# Side-chain changes in a minibinder against EutP

An isoleucine, set beside an aspartate, marks the binding site on EutP, a probable acetate kinase from *Escherichia coli*. Helices 2 and 3 of a 65-residue minibinder meet over it. All structures and outcomes here are computed, and none rests on measurement.

Target sequence: MKRIAFVGSVGAGKTTLFNALQGNYTLARKTQAVEFNDKGDIDTPGEYFNHPRWYHALITTLQDVDMLIYVHGANDPESRLPAGLLDIGVSKRQIAVISKTDMPDADVAATRKLLLETGFEEPMFELNSHDPQSVQQLVDYLASLTKQEEAGEKTHHSE

Starting binder: QEAELLALAASLSERDRRKFEQRMDFFKNIIQQIKEQDPGISEETLQRYRDDFHRNLIRFFRRRQ

Computed backbone of the complex, before any changes:
């Protein structure tokens, strides 16, 4: 795992997860964050076809990373990534993270269904901002993927 | 390439065919918008986007069958 990108709306909780990864030396060196364009508005279905600058930037970023982590709040009922966006440049691993599961208006089941339709697959990770173990489980999973990749590199005799 | 995608679409359930068509429509629109934003974008880059999209689209729907 060479590089990791975080993608999510403002307020989705990706900063908390990003900060937790900074406590792991190996992961801290591989992580970058990508945010929605501050001037973009995709709350209306027809309008997300009208945010091409953000989508083009995301597609470009995905060419440079090995893993995409998409953070979506369980209290956010809106689809933020159009179906099909991840099909462009998706030779990379894609992980969905359901954040804010502790919020009164959270609906984890609905969020999981929305993410499956977007193109994400299991496993999906659920984060509770009041449960550090939920964040640590994701950090441990990501660290385990890094170890697997390093072991595979050592068994492939590169020039 | 269009023939392969049409054959896949014909093999899908009605529900999955609608989802397939939504993804195709999104891709067509985003490519057009990218060309408008970046008129100098190379055909090599656009072809890479098409190849990735088609491969991943087929993978997504074949796993659901």
């Amino acid at each position: 795992m060479k590089r990791i990108a975080f993608v999510g709306s403002v307020g989705a909780g990706k900063t908390t997860l990003f900060n937790a990864l900074q406590g792991n030396y190996t992961l801290a060196r591989k992580t970058q964050a990508v945010e929605f364009n501050d001037k973009g508005d995709i709350d209306t279905p027809g309008e997300y076809f009208n945010h091409p600058r953000w989508y083009h930037a995301l597609i470009t970023t995905l060419q440079d990373v090995d893993m995409l982590i998409y953070v979506h709040g369980a209290n956010d009922p809106e689809s933020r990534l159009p179906a099909g966006l991840l099909d462009i440049g998706v030779s990379k691993r894609q992980i969905a993270v359901i954040s804010k599961t502790d919020m009164p208006d959270a609906d984890v089941a609905a969020t999981r269904k929305l993410l499956l339709e977007t193109g994400f697959e299991e496993p999906m990770f659920e984060l509770n901002s009041h449960d550090p173990q939920s964040v640590q489980q994701l950090v441990d999973y990501l660290a385990s993927l890094t170890k697997q990749e390093e072991a595979g590199e050592k068994t492939h005799h590169s020039e | 390439q269009e023939a392969e995608l049409l054959a896949l679409a014909a093999s899908l359930s009605e529900r999955d065919r609608r989802k397939f068509e939504q993804r195709m429509d999104f891709f067509k629109n985003i490519i057009q918008q990218i060309k408008e934003q970046d008129p100098g974008i190379s055909e090599e880059t656009l072809q890479r986007y098409r190849d990735d999209f088609h491969r991943n689209l087929i993978r997504f729907f074949r796993r659901r069958q």

## Trial 1. Positions 19 and 34

Binder Lys19, salt-bridged to target Glu117, changes to Phe, and Ile34, against target His56, to Leu. The predicted interface is plausibly less stable, and neither change is kept. The binder cannot be placed reliably. Losing the salt bridge may contribute, but the changes are not separated.

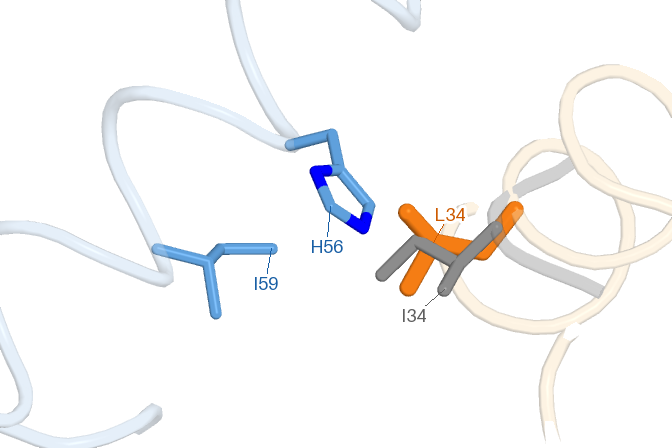
Ile34 to Leu, with the old side chain gray, the new one orange, and target His56 and Ile59 blue. Here and below, any dashes link polar atoms that lie close in one sampled model; the text counts only contacts that most of the models share.

## Trial 2. Position 34

Binder Ile34, resting on target His56, changes to Phe. Predicted affinity climbs, and this becomes the best design so far. Phe34 touches target Tyr55 as well as His56, suggesting that a flat ring suits this aromatic stretch of helix.

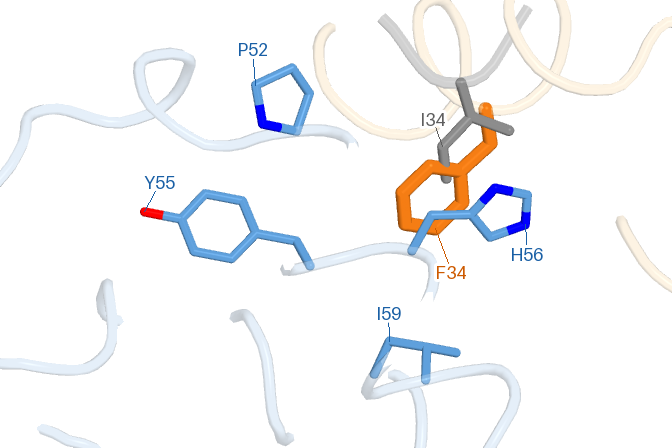
Ile34 to Phe, with target Pro52, Tyr55, His56 and Ile59.

## Trial 3. Positions 22 and 52

Binder Gln22, which makes a backbone hydrogen bond with target Tyr48, changes to Glu. Binder Asp52, grazing target Asp87, Ile88 and Val90, changes to Asn. The binder is predicted to bind more strongly, and both changes carry forward.

Glu22 has no lasting target contact, while Asn52 hydrogen-bonds to the backbone of target Ile88 and leans on Val90. Removing a negative charge near target Asp87 may help, although neither change is isolated.

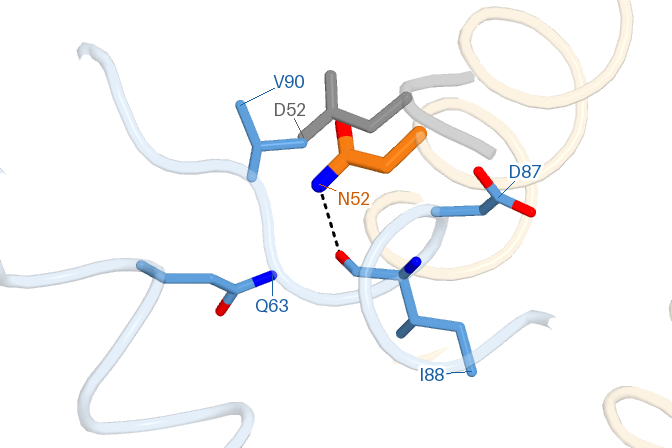
Asp52 to Asn, with target Gln63, Asp87, Ile88 and Val90.

## Trial 4. Position 26

Binder Phe26, nestled among target Tyr48, Phe49, Pro82, Gly84 and Leu85, changes to Asn. Compared with the best design so far, the binder shows a large loss of predicted affinity, and Phe26 stays. Asn26 only brushes target Gly84, and the binder shifts. A small amide probably cannot fill this largely nonpolar patch.

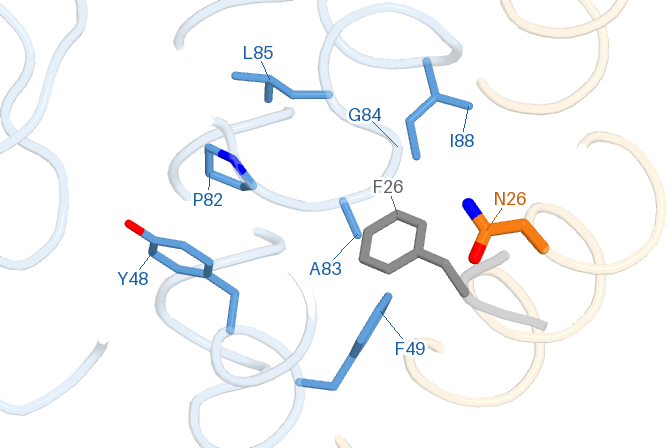
Phe26 to Asn, with target Tyr48, Phe49, Pro82, Gly84 and Leu85.

## Trial 5. Positions 33 and 38

Binder Gln33, against target Pro52, changes to Met, and Asp38, a binder loop residue without steady target contact, to Gln. The pair is predicted to be roughly neutral for binding and is not kept. Met33 touches target Tyr48, Phe49 and Pro52, while Gln38 skims target His56. Lost packing elsewhere, including binder Phe26 on target Phe49, may offset these additions.

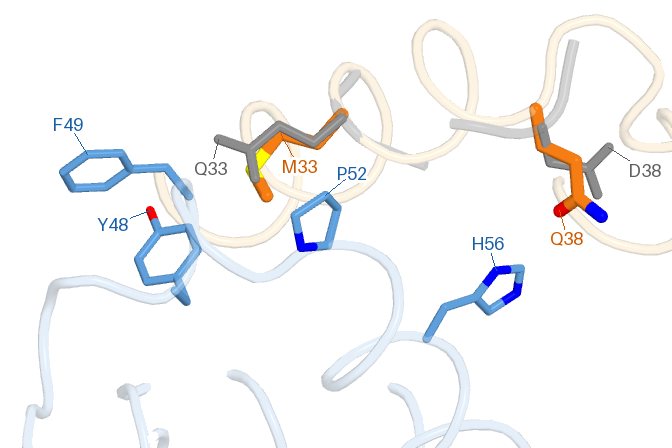
Gln33 to Met and Asp38 to Gln, with target Tyr48, Phe49, Pro52 and His56.

## Trial 6. Positions 49 and 59

On helix 3, binder Tyr49 changes to Leu and Arg59 to Lys. The tyrosine hydrogen-bonds to target His56 and lies against Ile59 and Ile88; the arginine forms a salt bridge with target Glu121. The modelled binder sticks worse than the best design so far, so both changes are dropped.

Leu49 scarcely reaches target Gln63 and Ile88, and Lys59 only grazes target Glu121. Both replacements may be too short, and leucine's side chain cannot hydrogen-bond.

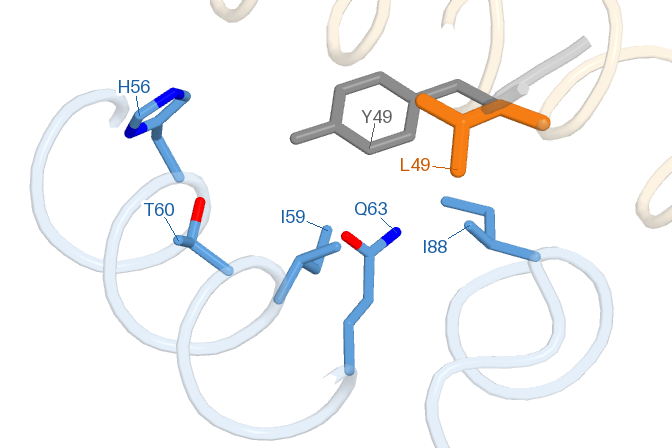
Tyr49 to Leu, with target His56, Ile59, Gln63 and Ile88.

## Trial 7. Positions 29, 37 and 57

Binder Asn29, on target Phe49, changes to Arg; Gln37, on target Pro52, to Phe; and Leu57, just reaching target Asp87, to Val. The predicted interface is plausibly more stable, and all three carry forward.

Arg29 still meets target Phe49, Phe37 spreads across target Pro52, Arg53 and His56, and Val57 settles against target Asp87. Fuller packing is a likely reason, though no single change can take the credit here.

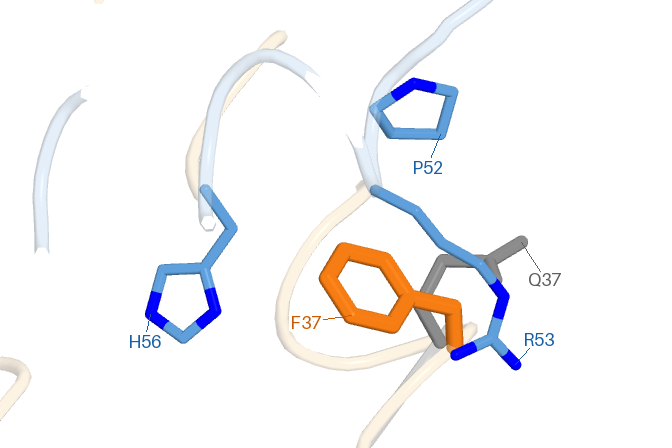
Gln37 to Phe, with target Pro52, Arg53 and His56.

## Trial 8. Position 34

Binder Phe34, now against target Tyr55, His56 and Ile59, changes to Trp. Predicted affinity falls steeply, and Phe34 stays. Trp34 hydrogen-bonds to target His56 but leaves Tyr55, and binder Lys19 loses its salt bridge to target Glu117. The larger ring may push helix 2 out of position.

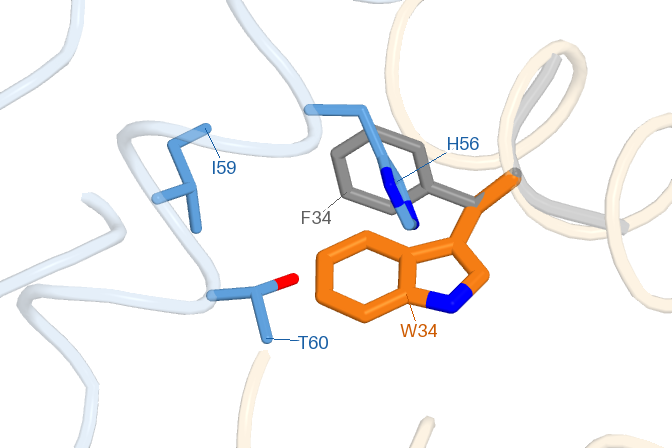
Phe34 to Trp, with target His56, Ile59 and Thr60 and the old binder overlaid on the new pose.

## Trial 9. Positions 26, 30 and 57

Binder Phe26, in the patch around target Leu85, and Ile30, on target Phe49, both change to Tyr, while Val57, on target Asp87, changes to Lys. The binder is predicted to bind far more weakly, and none is kept. No dependable binding arrangement emerges, so contacts cannot identify the cause.

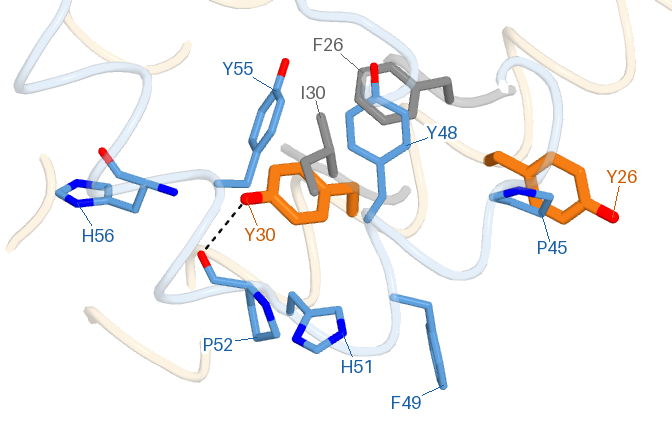
Ile30 to Tyr and Phe26 to Tyr, with target Tyr48, Phe49, Pro52 and Tyr55.

## Trial 10. Positions 49 and 53

Binder Tyr49, touching target His56, Ile59 and Ile88, changes to Ile. Binder Phe53, which covers target Asp87 and Ile88 and shares a backbone hydrogen bond with the former, changes to Asn. Relative to the best design so far, the binder shows a large loss of computed affinity, and both are discarded.

Ile49 makes only glancing contact with target Ile88, while Asn53 keeps its neighbours but lacks the backbone bond. Removing both rings probably leaves this nonpolar surface poorly covered.

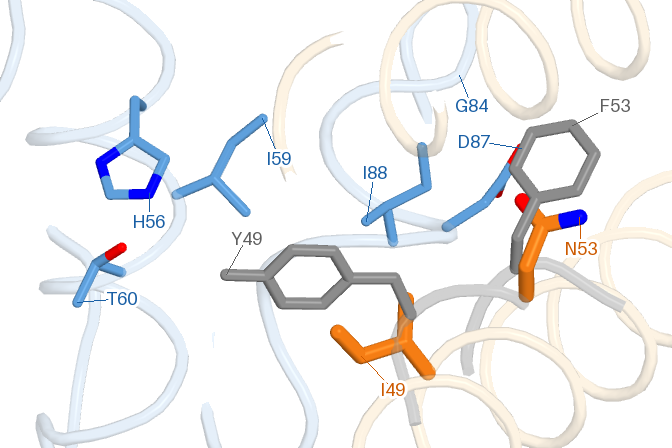
Tyr49 to Ile and Phe53 to Asn, with target His56, Ile59, Asp87 and Ile88.

## Trial 11. Position 52

Binder Asn52, hydrogen-bonded to target Gln63 and the Ile88 backbone, changes to Tyr. This is predicted to be highly detrimental to binding, and Asn52 stays. The binder's placement becomes uncertain. A bulky ring probably cannot reproduce the compact amide's hydrogen bonds.

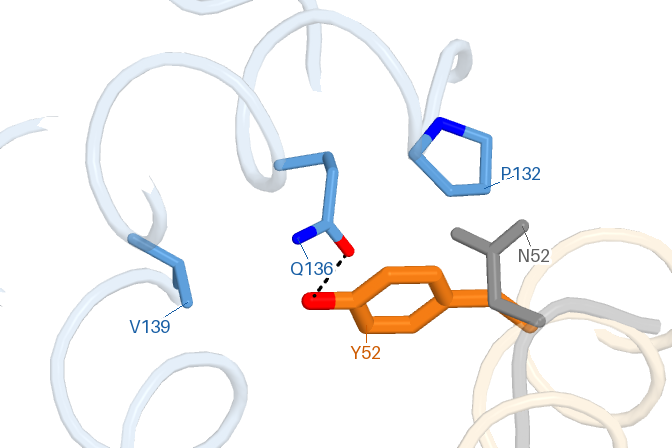
Asn52 to Tyr, with target Pro132, Gln136 and Val139 and the old binder overlaid on the new pose.

## Trial 12. Positions 34 and 57

Binder Phe34, against target Tyr55, His56 and Ile59, and binder Val57, against target Asp87, both change to Tyr. The binder is expected to stick far worse than the best design so far, and neither is kept. The modelled complex is unreliable; crowding at either position could be responsible.

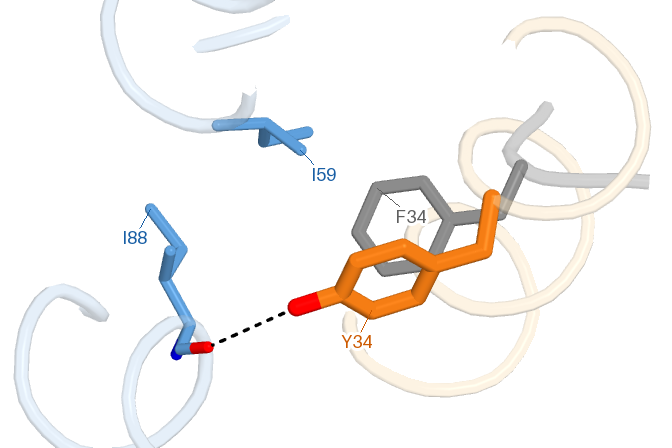
Phe34 to Tyr, with target Ile59 and Ile88 and the old binder overlaid on the new pose.

## Trial 13. Positions 23 and 29

Binder Arg23 changes to Asn, and Arg29, on target Phe49, to Val. Arg23 lies across target Ala83 and Gly84, forms a salt bridge with Asp87 and hydrogen-bonds to the Glu117 backbone. The predicted interface is plausibly much less stable, so both arginines stay.

The binder finds no well-defined position. Asparagine lacks the reach and charge for Arg23's interactions, a likely cause, although Val29 may contribute.

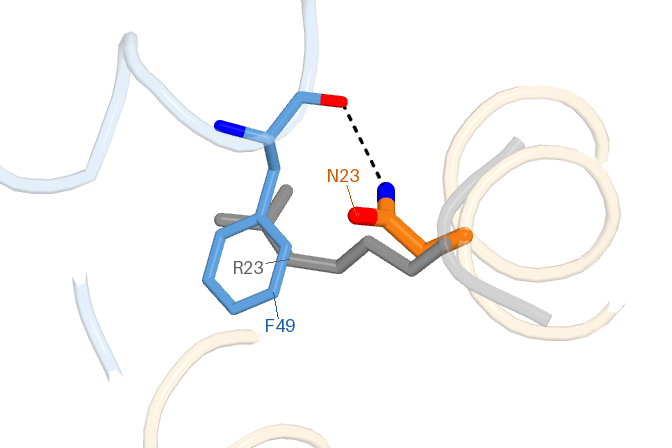
Arg23 to Asn, with target Phe49 and the old binder overlaid on the new pose.

## Trial 14. Position 37

Binder Phe37, spanning target Pro52, Arg53 and His56, changes to Glu. Predicted affinity slips, and Phe37 stays. Like the original glutamine, Glu37 touches only target Pro52, forming no salt bridge with Arg53. Broad ring contact appears to matter more here than complementary charge.

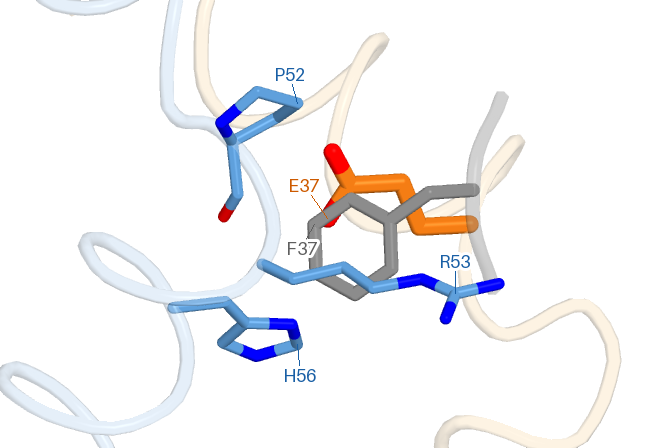
Phe37 to Glu, with target Pro52, Arg53 and His56.

## Trial 15. Position 57

Binder Val57, resting on target Asp87, changes to Asn. The binder is predicted to bind more weakly, and Val57 stays. Asn57 hydrogen-bonds to target Asp87, while binder Ile30 and Gln33 lose contact with target Phe49. The new bond may not repay the lost packing and the cost of shedding water.

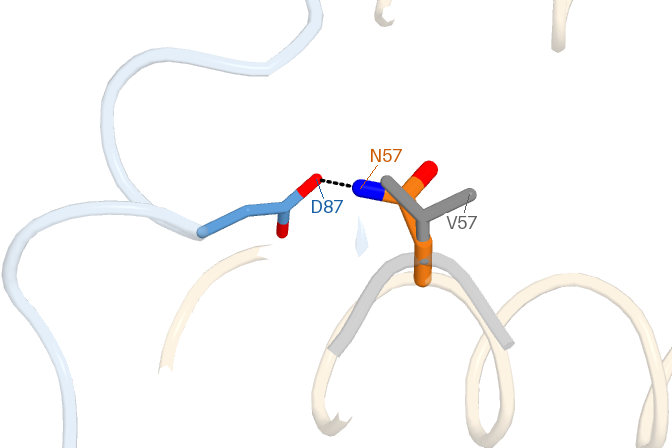
Val57 to Asn, with target Asp87.

## Trial 16. Position 57

Binder Val57, against target Asp87, changes to Tyr, this time alone. Compared with the best design so far, the binder shows a large loss of predicted affinity, and the change is dropped. No trustworthy placement results, perhaps because the ring is too bulky. This change could account for trial 12, leaving the effect of Tyr34 unresolved.

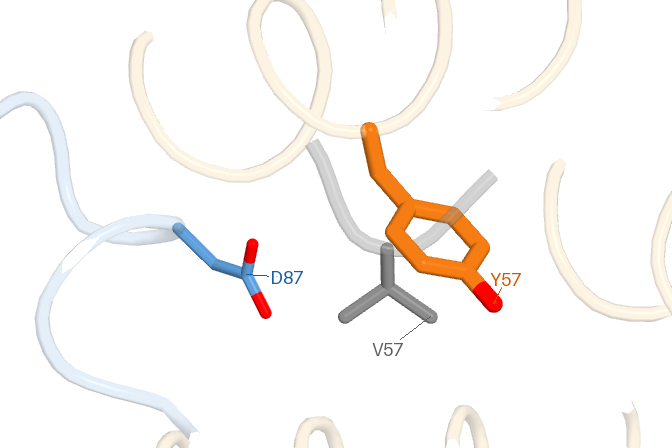
Val57 to Tyr, with target Asp87.

## Trial 17. Position 29

Binder Arg29, lying on target Phe49, changes to Phe. This is predicted to be detrimental to binding, and Arg29 stays. Phe29 reaches target Tyr48, Phe49 and Pro52, but binder Phe26 and Ile30 lose their hold on that phenylalanine. The new ring may compete with its neighbours for the same surface.

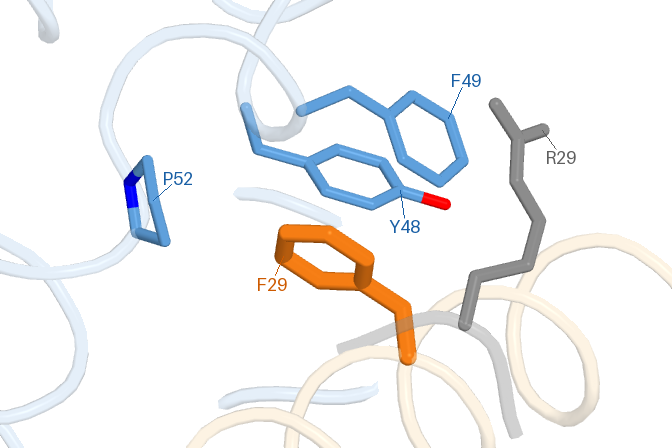
Arg29 to Phe, with target Tyr48, Phe49 and Pro52.

## What EutP wants from a binder

The best design overall comes from trial 7 and is predicted to bind far better than the start, with a confidently modelled interface. It carries Gln22 to Glu, Asn29 to Arg, Ile34 to Phe, Gln37 to Phe, Asp52 to Asn and Leu57 to Val.

Final binder: QEAELLALAASLSERDRRKFEERMDFFKRIIQQFKEFDPGISEETLQRYRDNFHRNVIRFFRRRQ

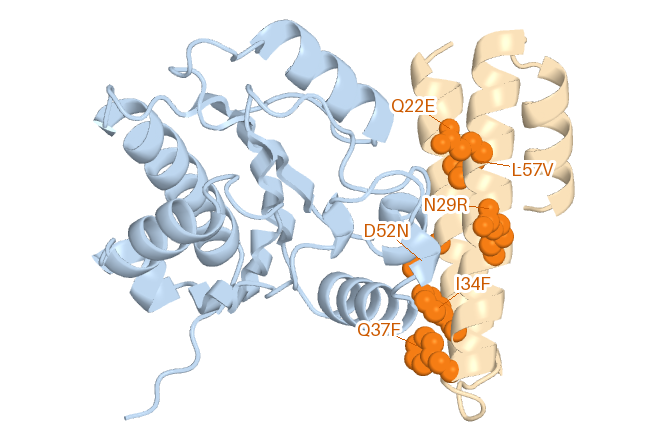
The final complex, with the target pale blue, the binder pale orange and side chains that differ from the start as orange spheres.

On binder helix 2, the predictions favor phenylalanine at 26, between target Phe49 and Leu85, and at 34 and 37, around target His56. Long positive side chains at binder 19 and 23 pair with target Glu117 and Asp87, though neither is tested alone.

On helix 3, they favor binder Tyr49 and Phe53 over target Ile88, again on the evidence of combined changes. They also favor a small amide at binder 52 to hydrogen-bond with the target backbone, and a compact nonpolar residue at 57.

The predictions argue against Asn at binder 26 or 57, Glu at 37, Trp at 34, Phe at 29, and Tyr at 52 or 57. An added ring or hydrogen bond appears unhelpful when it unsettles packing elsewhere in the interface.